Designing a nanobody against a Gemmiger sigma-70 region 4 protein

How can a binder cover a greasy patch while also satisfying the charged and polar groups around it? That is the problem posed by this site on an RNA polymerase sigma-70 region 4 domain-containing protein from Gemmiger, where methionine, proline and phenylalanine lie close to arginine and glutamine.

The target sequence is: METIGRKQEQALHRAELAALGRAQRKSTEPGEALPVTAADRREQVQQFLRRYRQAVAQAEDLAGEVQALRLLEDRLGSTLPPSSPALARLEQLTAQLEDQLARCLDIRAQVERVIQMVGDEQQQRILQLRYIRGMTWERIGHTLTLDERWVRRLHAKTLDSLARHMPPL

The starting nanobody is: QVQLQESGGGLVQAGGSLRLSCAASAALSDFLYMGWYRQAPGKERAAAAAAFVDGTTSAADSVKGRFTISRDNAKNTVYLQMNSLKPEDTAVYYCAAKRFSLSPGKYWGQGTQVTVSS

A model of the two together, with the target as the first chain:
């Protein structure tokens, strides 16, 4: 038990640092020696819009780790000492989860503000269903009673409109 | 309405470093991004680096690995750390901020001169 908790603690800490490092480095990543293309700007917009669902996925991973440790603690009973590594790990993961949930709320607000820049209601609904609700293209088409190819076409047009307002980097 | 004030420019030898600052009169979270543009003599103003509201950053290929943009939300200030400076980095550097709007305008600072001598 205690040995497992310590290994999980270190693994989760490293995963958190890696996720933070990836988020910070993604916008400065080398790989474009040529001028920025329209496809690159569209991908930049889409990458921003994806941040909310990505943050939610990270919160779900943390929540799963917390649940697993609580179930294990329940099975081992109340004999764990107050200073056990397992209890310390559970406290650490719970605090990380709370921080991640707060981050999800902040990111959602940012993504919704960008979606609201789009004037067309149908295009806004497509972005909401895709990037806030996390629906597949097929499900979005069903929900809106639209052909899936038409949904994808409108989405591409919407990304192009937003991309014109990104810095040309 | 929103004022941007740059500082930190000056004369530096090639290979040297400078840190530019841009203080905003509004919270940094009010902007979709803030960034630095530069205009070299005889050239058009071009984007050099940007910091987005979600904390991600972007930089022009010509400055990647040498320039780092960062934010201090408590001071409403964006920084540009410029390392390994080259004579071709000589330019007026402008701070810019983009609101959450499809209107084309940005807020601009007055500019700060950076001169890199060989």
């Amino acid at each position: 038990m205690e040995t497992i908790g310590r290994k999980q603690e270190q693994a989760l800490h490293r995963a958190e640092l890696a996720a933070l490092g990836r988020a910070q480095r993604k916008s400065t990543e080398p790989g474009e020696a040529l001028p920025v293309t329209a496809a690159d700007r569209r991908e930049q917009v889409q990458q921003f819009l994806r941040r909310y669902r990505q943050a939610v996925a990270q919160a779900e991973d943390l929540a799963g780790e917390v649940q697993a440790l609580r179930l294990l603690e329940d099975r081992l009973g109340s004999t764990l000492p107050p200073s056990s590594p397992a209890l310390a790990r559970l406290e650490q993961l719970t605090a990380q989860l709370e921080d991640q949930l707060a981050r999800c709320l902040d990111i959602r607000a940012q993504v919704e503000r960008v979606i609201q820049m789009v004037g067309d209601e149908q295009q806004q609904r497509i972005l909401q269903l895709r990037y806030i609700r996390g629906m597949t293209w097929e499900r979005i088409g069903h929900t809106l009673t639209l052909d899936e190819r038409w949904v994808r076409r409108l989405h591409a047009k919407t990304l192009d409109s937003l991309a014109r307002h990104m810095p040309p980097l | 309405q929103v004022q941007l004030q740059e500082s930190g420019g000056g004369l530096v030898q090639a290979g040297g470093s400078l840190r530019l600052s841009c203080a905003a009169s509004a919270a940094l979270s009010d902007f979709l991004y803030m960034g630095w543009y530069r205009q070299a003599p005889g050239k058009e103003r071009a984007a050099a680096a940007a910091a987005f509201v979600d904390g991600t950053t972007s930089a022009a290929d010509s400055v990647k690995g040498r320039f780092t943009i960062s934010r201090d939300n408590a001071k409403n200030t964006v920084y540009l750390q410029m390392n390994s400076l080259k004579p071709e980095d000589t330019a007026v550097y402008y701070c810019a901020a983009k609101r959450f709007s499809l209107s084309p305008g940005k807020y601009w600072g007055q500019g700060t001169q950076v001169t890199v001598s060989s």

All structures and outcomes here come from computed predictions, not from measurements of binding. Residues are numbered sequentially along each chain, not by an antibody scheme. Each candidate is made from, and compared with, the best design so far, called the baseline.

Problem: What happens with S29D in the binder's CDR1 loop and F52I in CDR2?

Solution: Predicted binding is far weaker. In the baseline, Ser29 makes a backbone hydrogen bond to target Arg113, and Phe52 rests against target Met166 and Pro167. The candidate cannot be placed reliably. Losing the aromatic ring is a plausible cause, but the two changes cannot be separated.

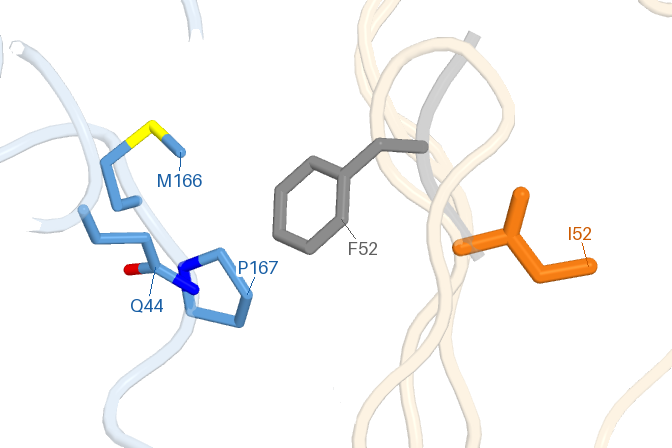
F52I is overlaid on the baseline pose, with the old side chain gray, the new one orange, and target Gln44, Met166 and Pro167 blue. Throughout, dashed lines are the polar contacts of just the one model drawn; the text follows the consensus of the predictions, so the two can differ.

Problem: How does K98E, a charge reversal in CDR3, fare?

Solution: It comes out far behind in the prediction. Lys98 only grazes target His165, yet with glutamate no dependable complex emerges. Charge may matter here, though this slight contact does not explain the loss.

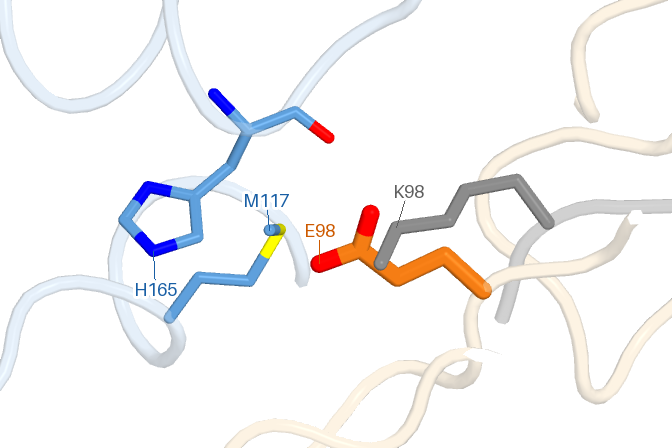
K98E is shown beside target Met117 and His165.

Problem: What does D54A do in CDR2?

Solution: The candidate is predicted to bind more weakly. Asp54 lies against target Phe48 and forms a salt bridge with target Arg51. Alanine cannot pair with that positive charge, which probably explains why the binder's placement becomes uncertain.

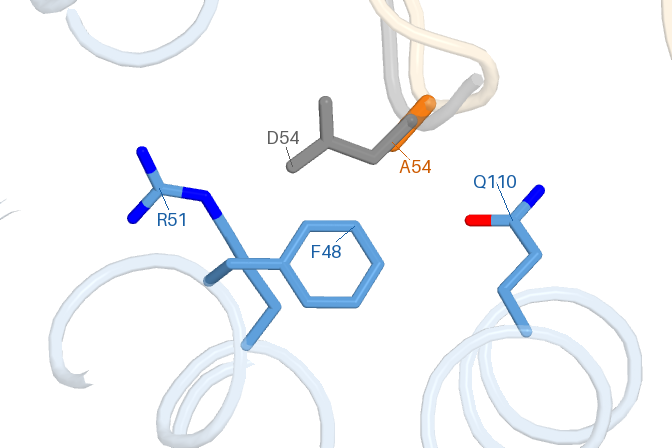
D54A is overlaid on the baseline pose near target Phe48, Arg51 and Gln110.

Problem: What follows from combining T56S and S58R in CDR2?

Solution: Predicted binding is stronger, and both changes enter the baseline. Position 56 only brushes target Arg51, before and after. Ser58 contacts target Leu169, whereas Arg58 also hydrogen-bonds to that residue's backbone and reaches target Gln44. Arginine's length and hydrogen-bond donors may help, although neither change is tested alone.

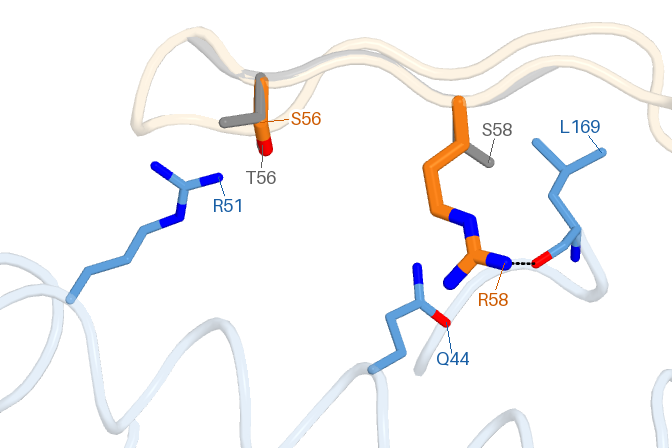
S58R and T56S are shown near target Gln44, Arg51 and Leu169, with the old binder overlaid on the new pose.

Problem: How does CDR3 respond to S101M?

Solution: The change is predicted to be strongly deleterious. Ser101 makes marginal contact with target Met117 and His165, and the methionine version has no reliable placement. The longer side chain may crowd the interface or reshape the loop.

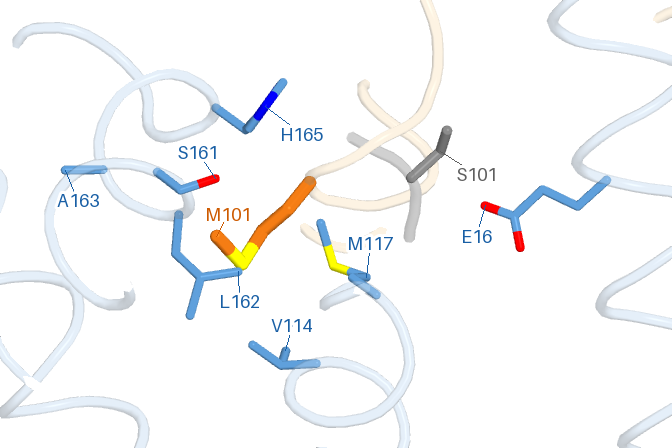
S101M is overlaid on the baseline pose among target residues including Val114, Met117, Leu162 and His165.

Problem: What about S103R, further along CDR3?

Solution: It is predicted to be neutral and is not kept. Serine and arginine alike only skim target His165, so the added charge seems to find no partner.

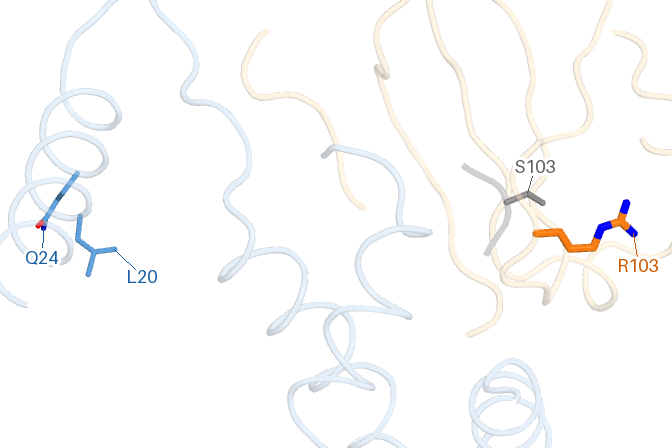
S103R is shown with target Leu20 and Gln24.

Problem: What is the effect of L32Q in CDR1?

Solution: The candidate is predicted to bind far more weakly. Leu32 lightly touches target Phe48, Val114, His165 and Met166, a mostly nonpolar group. With glutamine, the model finds no convincing complex, perhaps because a polar amide is costly to bury there.

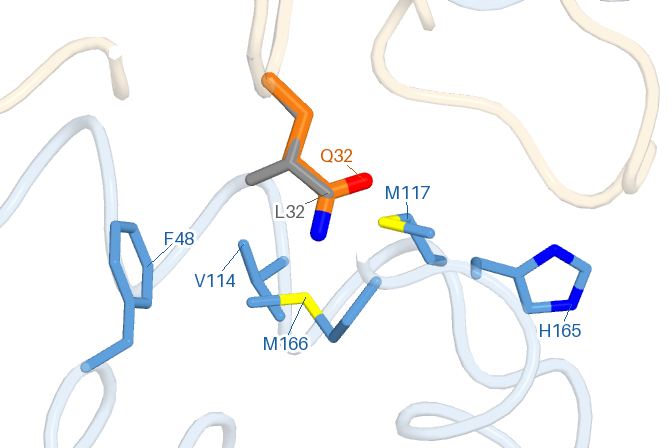
L32Q is overlaid on the baseline pose near target Phe48, Val114, Met117, His165 and Met166.

Problem: Where does A59D in CDR2 leave the design?

Solution: It comes out about level in the prediction, and the baseline stands. The binder shifts on the target, but either side chain has only glancing contact with target Leu169, suggesting a peripheral position.

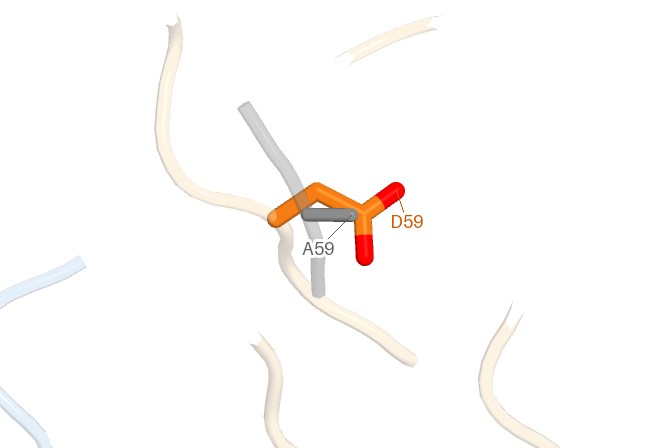
A59D is shown with no target residue close enough to draw.

Problem: What does F100D do in CDR3?

Solution: Predicted binding is much weaker. Phe100 lies against target Arg113, Val114 and Met117. Aspartate could in principle pair with the arginine, but the candidate has no trustworthy placement. This stretch of helix appears to need nonpolar cover more than an opposite charge.

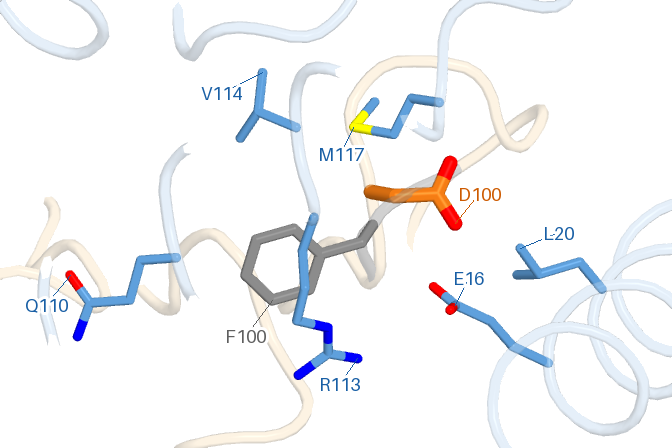
F100D is overlaid on the baseline pose near target residues including Arg113, Val114 and Met117.

Problem: How do Y33R in CDR1 and D54S in CDR2 fare together?

Solution: They come out far behind in the prediction. The pair removes both the tyrosine ring against target Met166 and Pro167 and the salt bridge to target Arg51, leaving the complex uncertain. Either loss could contribute.

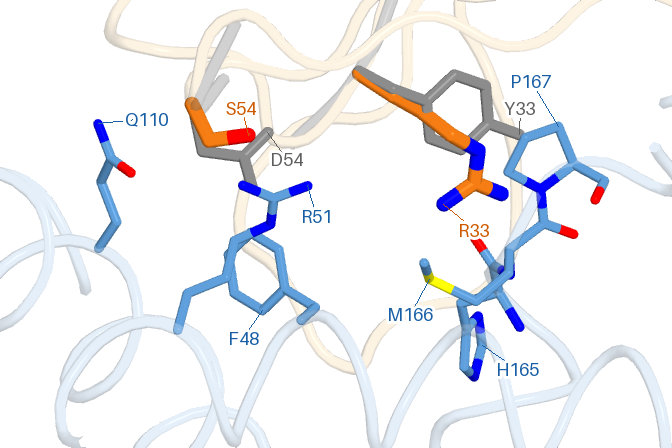
Y33R and D54S are overlaid on the baseline pose near target residues including Phe48, Arg51, Met166 and Pro167.

Problem: What happens with Y33W?

Solution: The candidate is predicted to bind more tightly and becomes the baseline. Tyr33 contacts target Met166 and Pro167. Trp33 keeps the proline contact, gives up the methionine, and hydrogen-bonds to the backbone of target His165. Its indole probably suits this loop by offering both a flat face for proline and an NH donor.

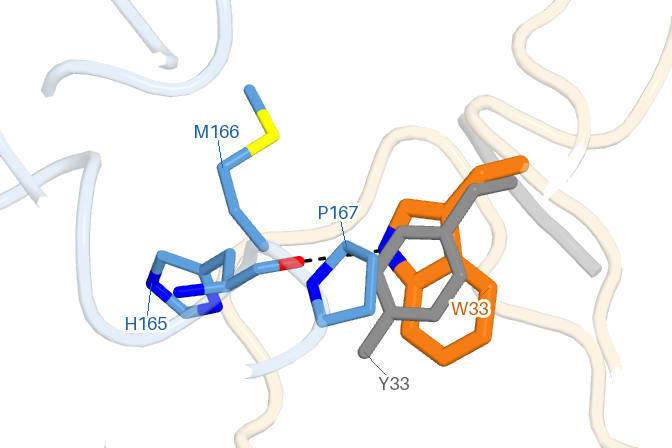
Y33W is shown beside target His165, Met166 and Pro167.

Problem: How does L32G affect this baseline?

Solution: It is predicted to be highly deleterious. Leu32 now nestles against target Met117 and Met166, and with glycine the binder cannot be positioned reliably. Together with L32Q, this suggests a need for nonpolar bulk, although glycine may also loosen CDR1.

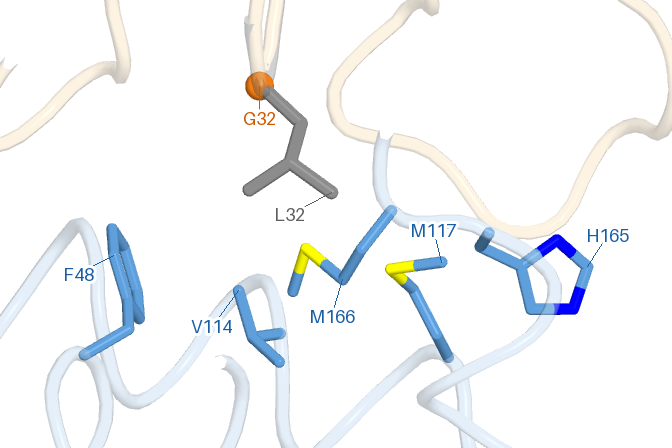
L32G is overlaid on the baseline pose near target Phe48, Val114, Met117, His165 and Met166.

Problem: What comes of pairing W33N with F100I?

Solution: Predicted binding is far weaker. In the baseline, Trp33 engages target His165 and Pro167, while Phe100 covers target Arg113 and Val114. The smaller replacements yield no credible complex. Lost aromatic surface is a likely reason, but each change's share is unknown.

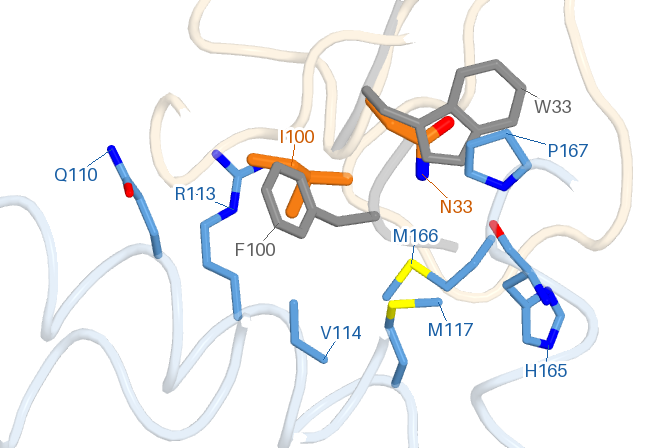
F100I and W33N are overlaid on the baseline pose near target residues including Arg113, Val114, His165 and Pro167.

Problem: What does L102R do in CDR3?

Solution: It comes out far ahead in the prediction and joins the baseline. Leu102 leans on target Met117. Arg102 keeps that contact, reaches target Gly119 and hydrogen-bonds to the backbone of target Gln116, although binder Lys98 loses a hydrogen bond to target His165. Arginine's carbon chain probably stands in for leucine while its tip adds a polar anchor.

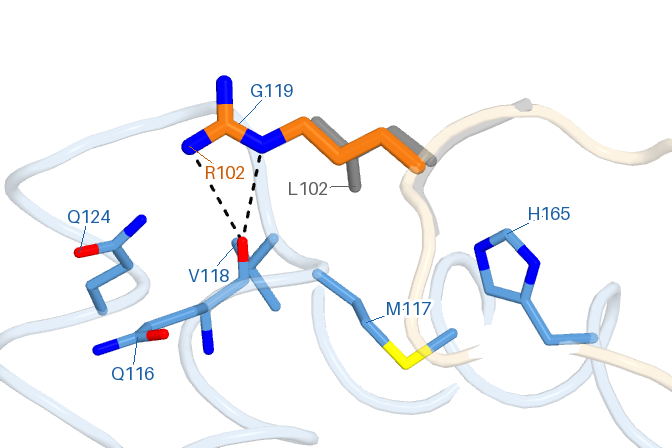
L102R is shown near target residues including Gln116, Met117 and Gly119, with the old binder overlaid on the new pose.

Problem: How does V53L in CDR2 compare?

Solution: Predicted binding is essentially unchanged, so valine stays. Val53 contacts target Phe48 and Gln110, while leucine retains only the latter. Elsewhere, binder Trp33 gains contact with target Met166 and binder Ala50 loses contact with target Pro167. These differences may roughly cancel.

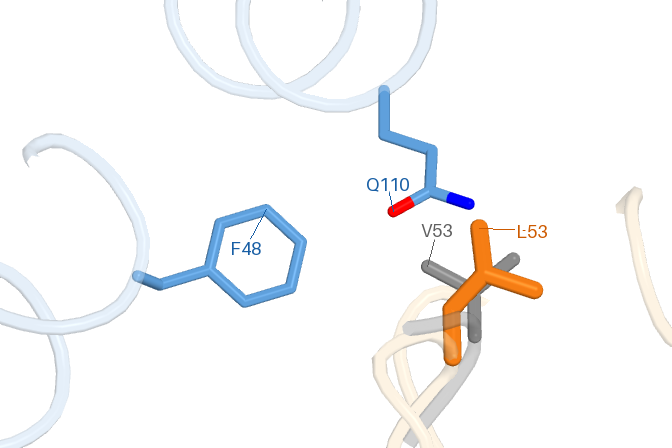
V53L is shown beside target Phe48 and Gln110.

Problem: What results from R58Y in CDR2 with K98R in CDR3?

Solution: The candidate is predicted to bind much more weakly. Arg58 by now contacts target Gln44 and Leu169 and hydrogen-bonds to target Gln47, whereas tyrosine only grazes the latter two. Arg98 keeps lysine's contact with target His165 and adds a hydrogen bond to it, and the binder shifts. The losses at position 58 may dominate, but neither change is isolated.

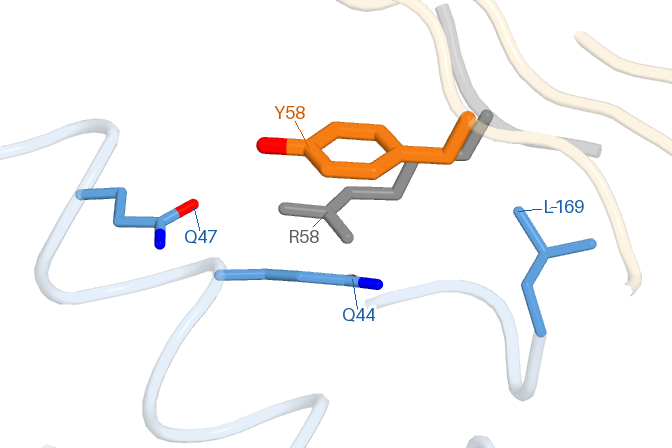
R58Y is shown with target Gln44, Gln47 and Leu169.

The best design overall carries Y33W, T56S, S58R and L102R. Its interface is modelled with confidence, and its predicted binding is far stronger than that of the starting nanobody.

Its sequence is: QVQLQESGGGLVQAGGSLRLSCAASAALSDFLWMGWYRQAPGKERAAAAAAFVDGSTRAADSVKGRFTISRDNAKNTVYLQMNSLKPEDTAVYYCAAKRFSRSPGKYWGQGTQVTVSS

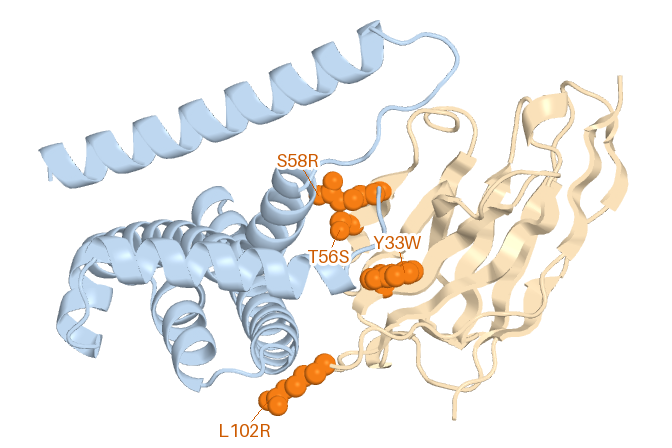
The whole final complex is shown with the target pale blue, the binder pale orange, and side chains that differ from the start as orange spheres.

Against this target, the predictions favor a binder with a nonpolar center. Leu32 meets target Phe48, Met117 and Met166, Trp33 and Phe52 set rings against target Pro167, and Phe100 covers target Arg113, Val114 and Met117. Binder Ala47, Ala50 and Val53 extend that surface.

Around this center, the predictions favor polar groups with specific partners: Asp54 for target Arg51, the Trp33 indole for the backbone of target His165, Arg102 for the backbone of target Gln116, and probably Arg58 for target Gln47. The changes tried at binder positions 53, 59 and 103 make little predicted difference.

The predictions disfavor glutamine or glycine at binder position 32, an acid at 98 or 100, methionine at 101, and removal of the acid at 54. Giving up the rings at 33 and 52 or the arginine at 58 also looks costly, though that evidence comes only from paired changes.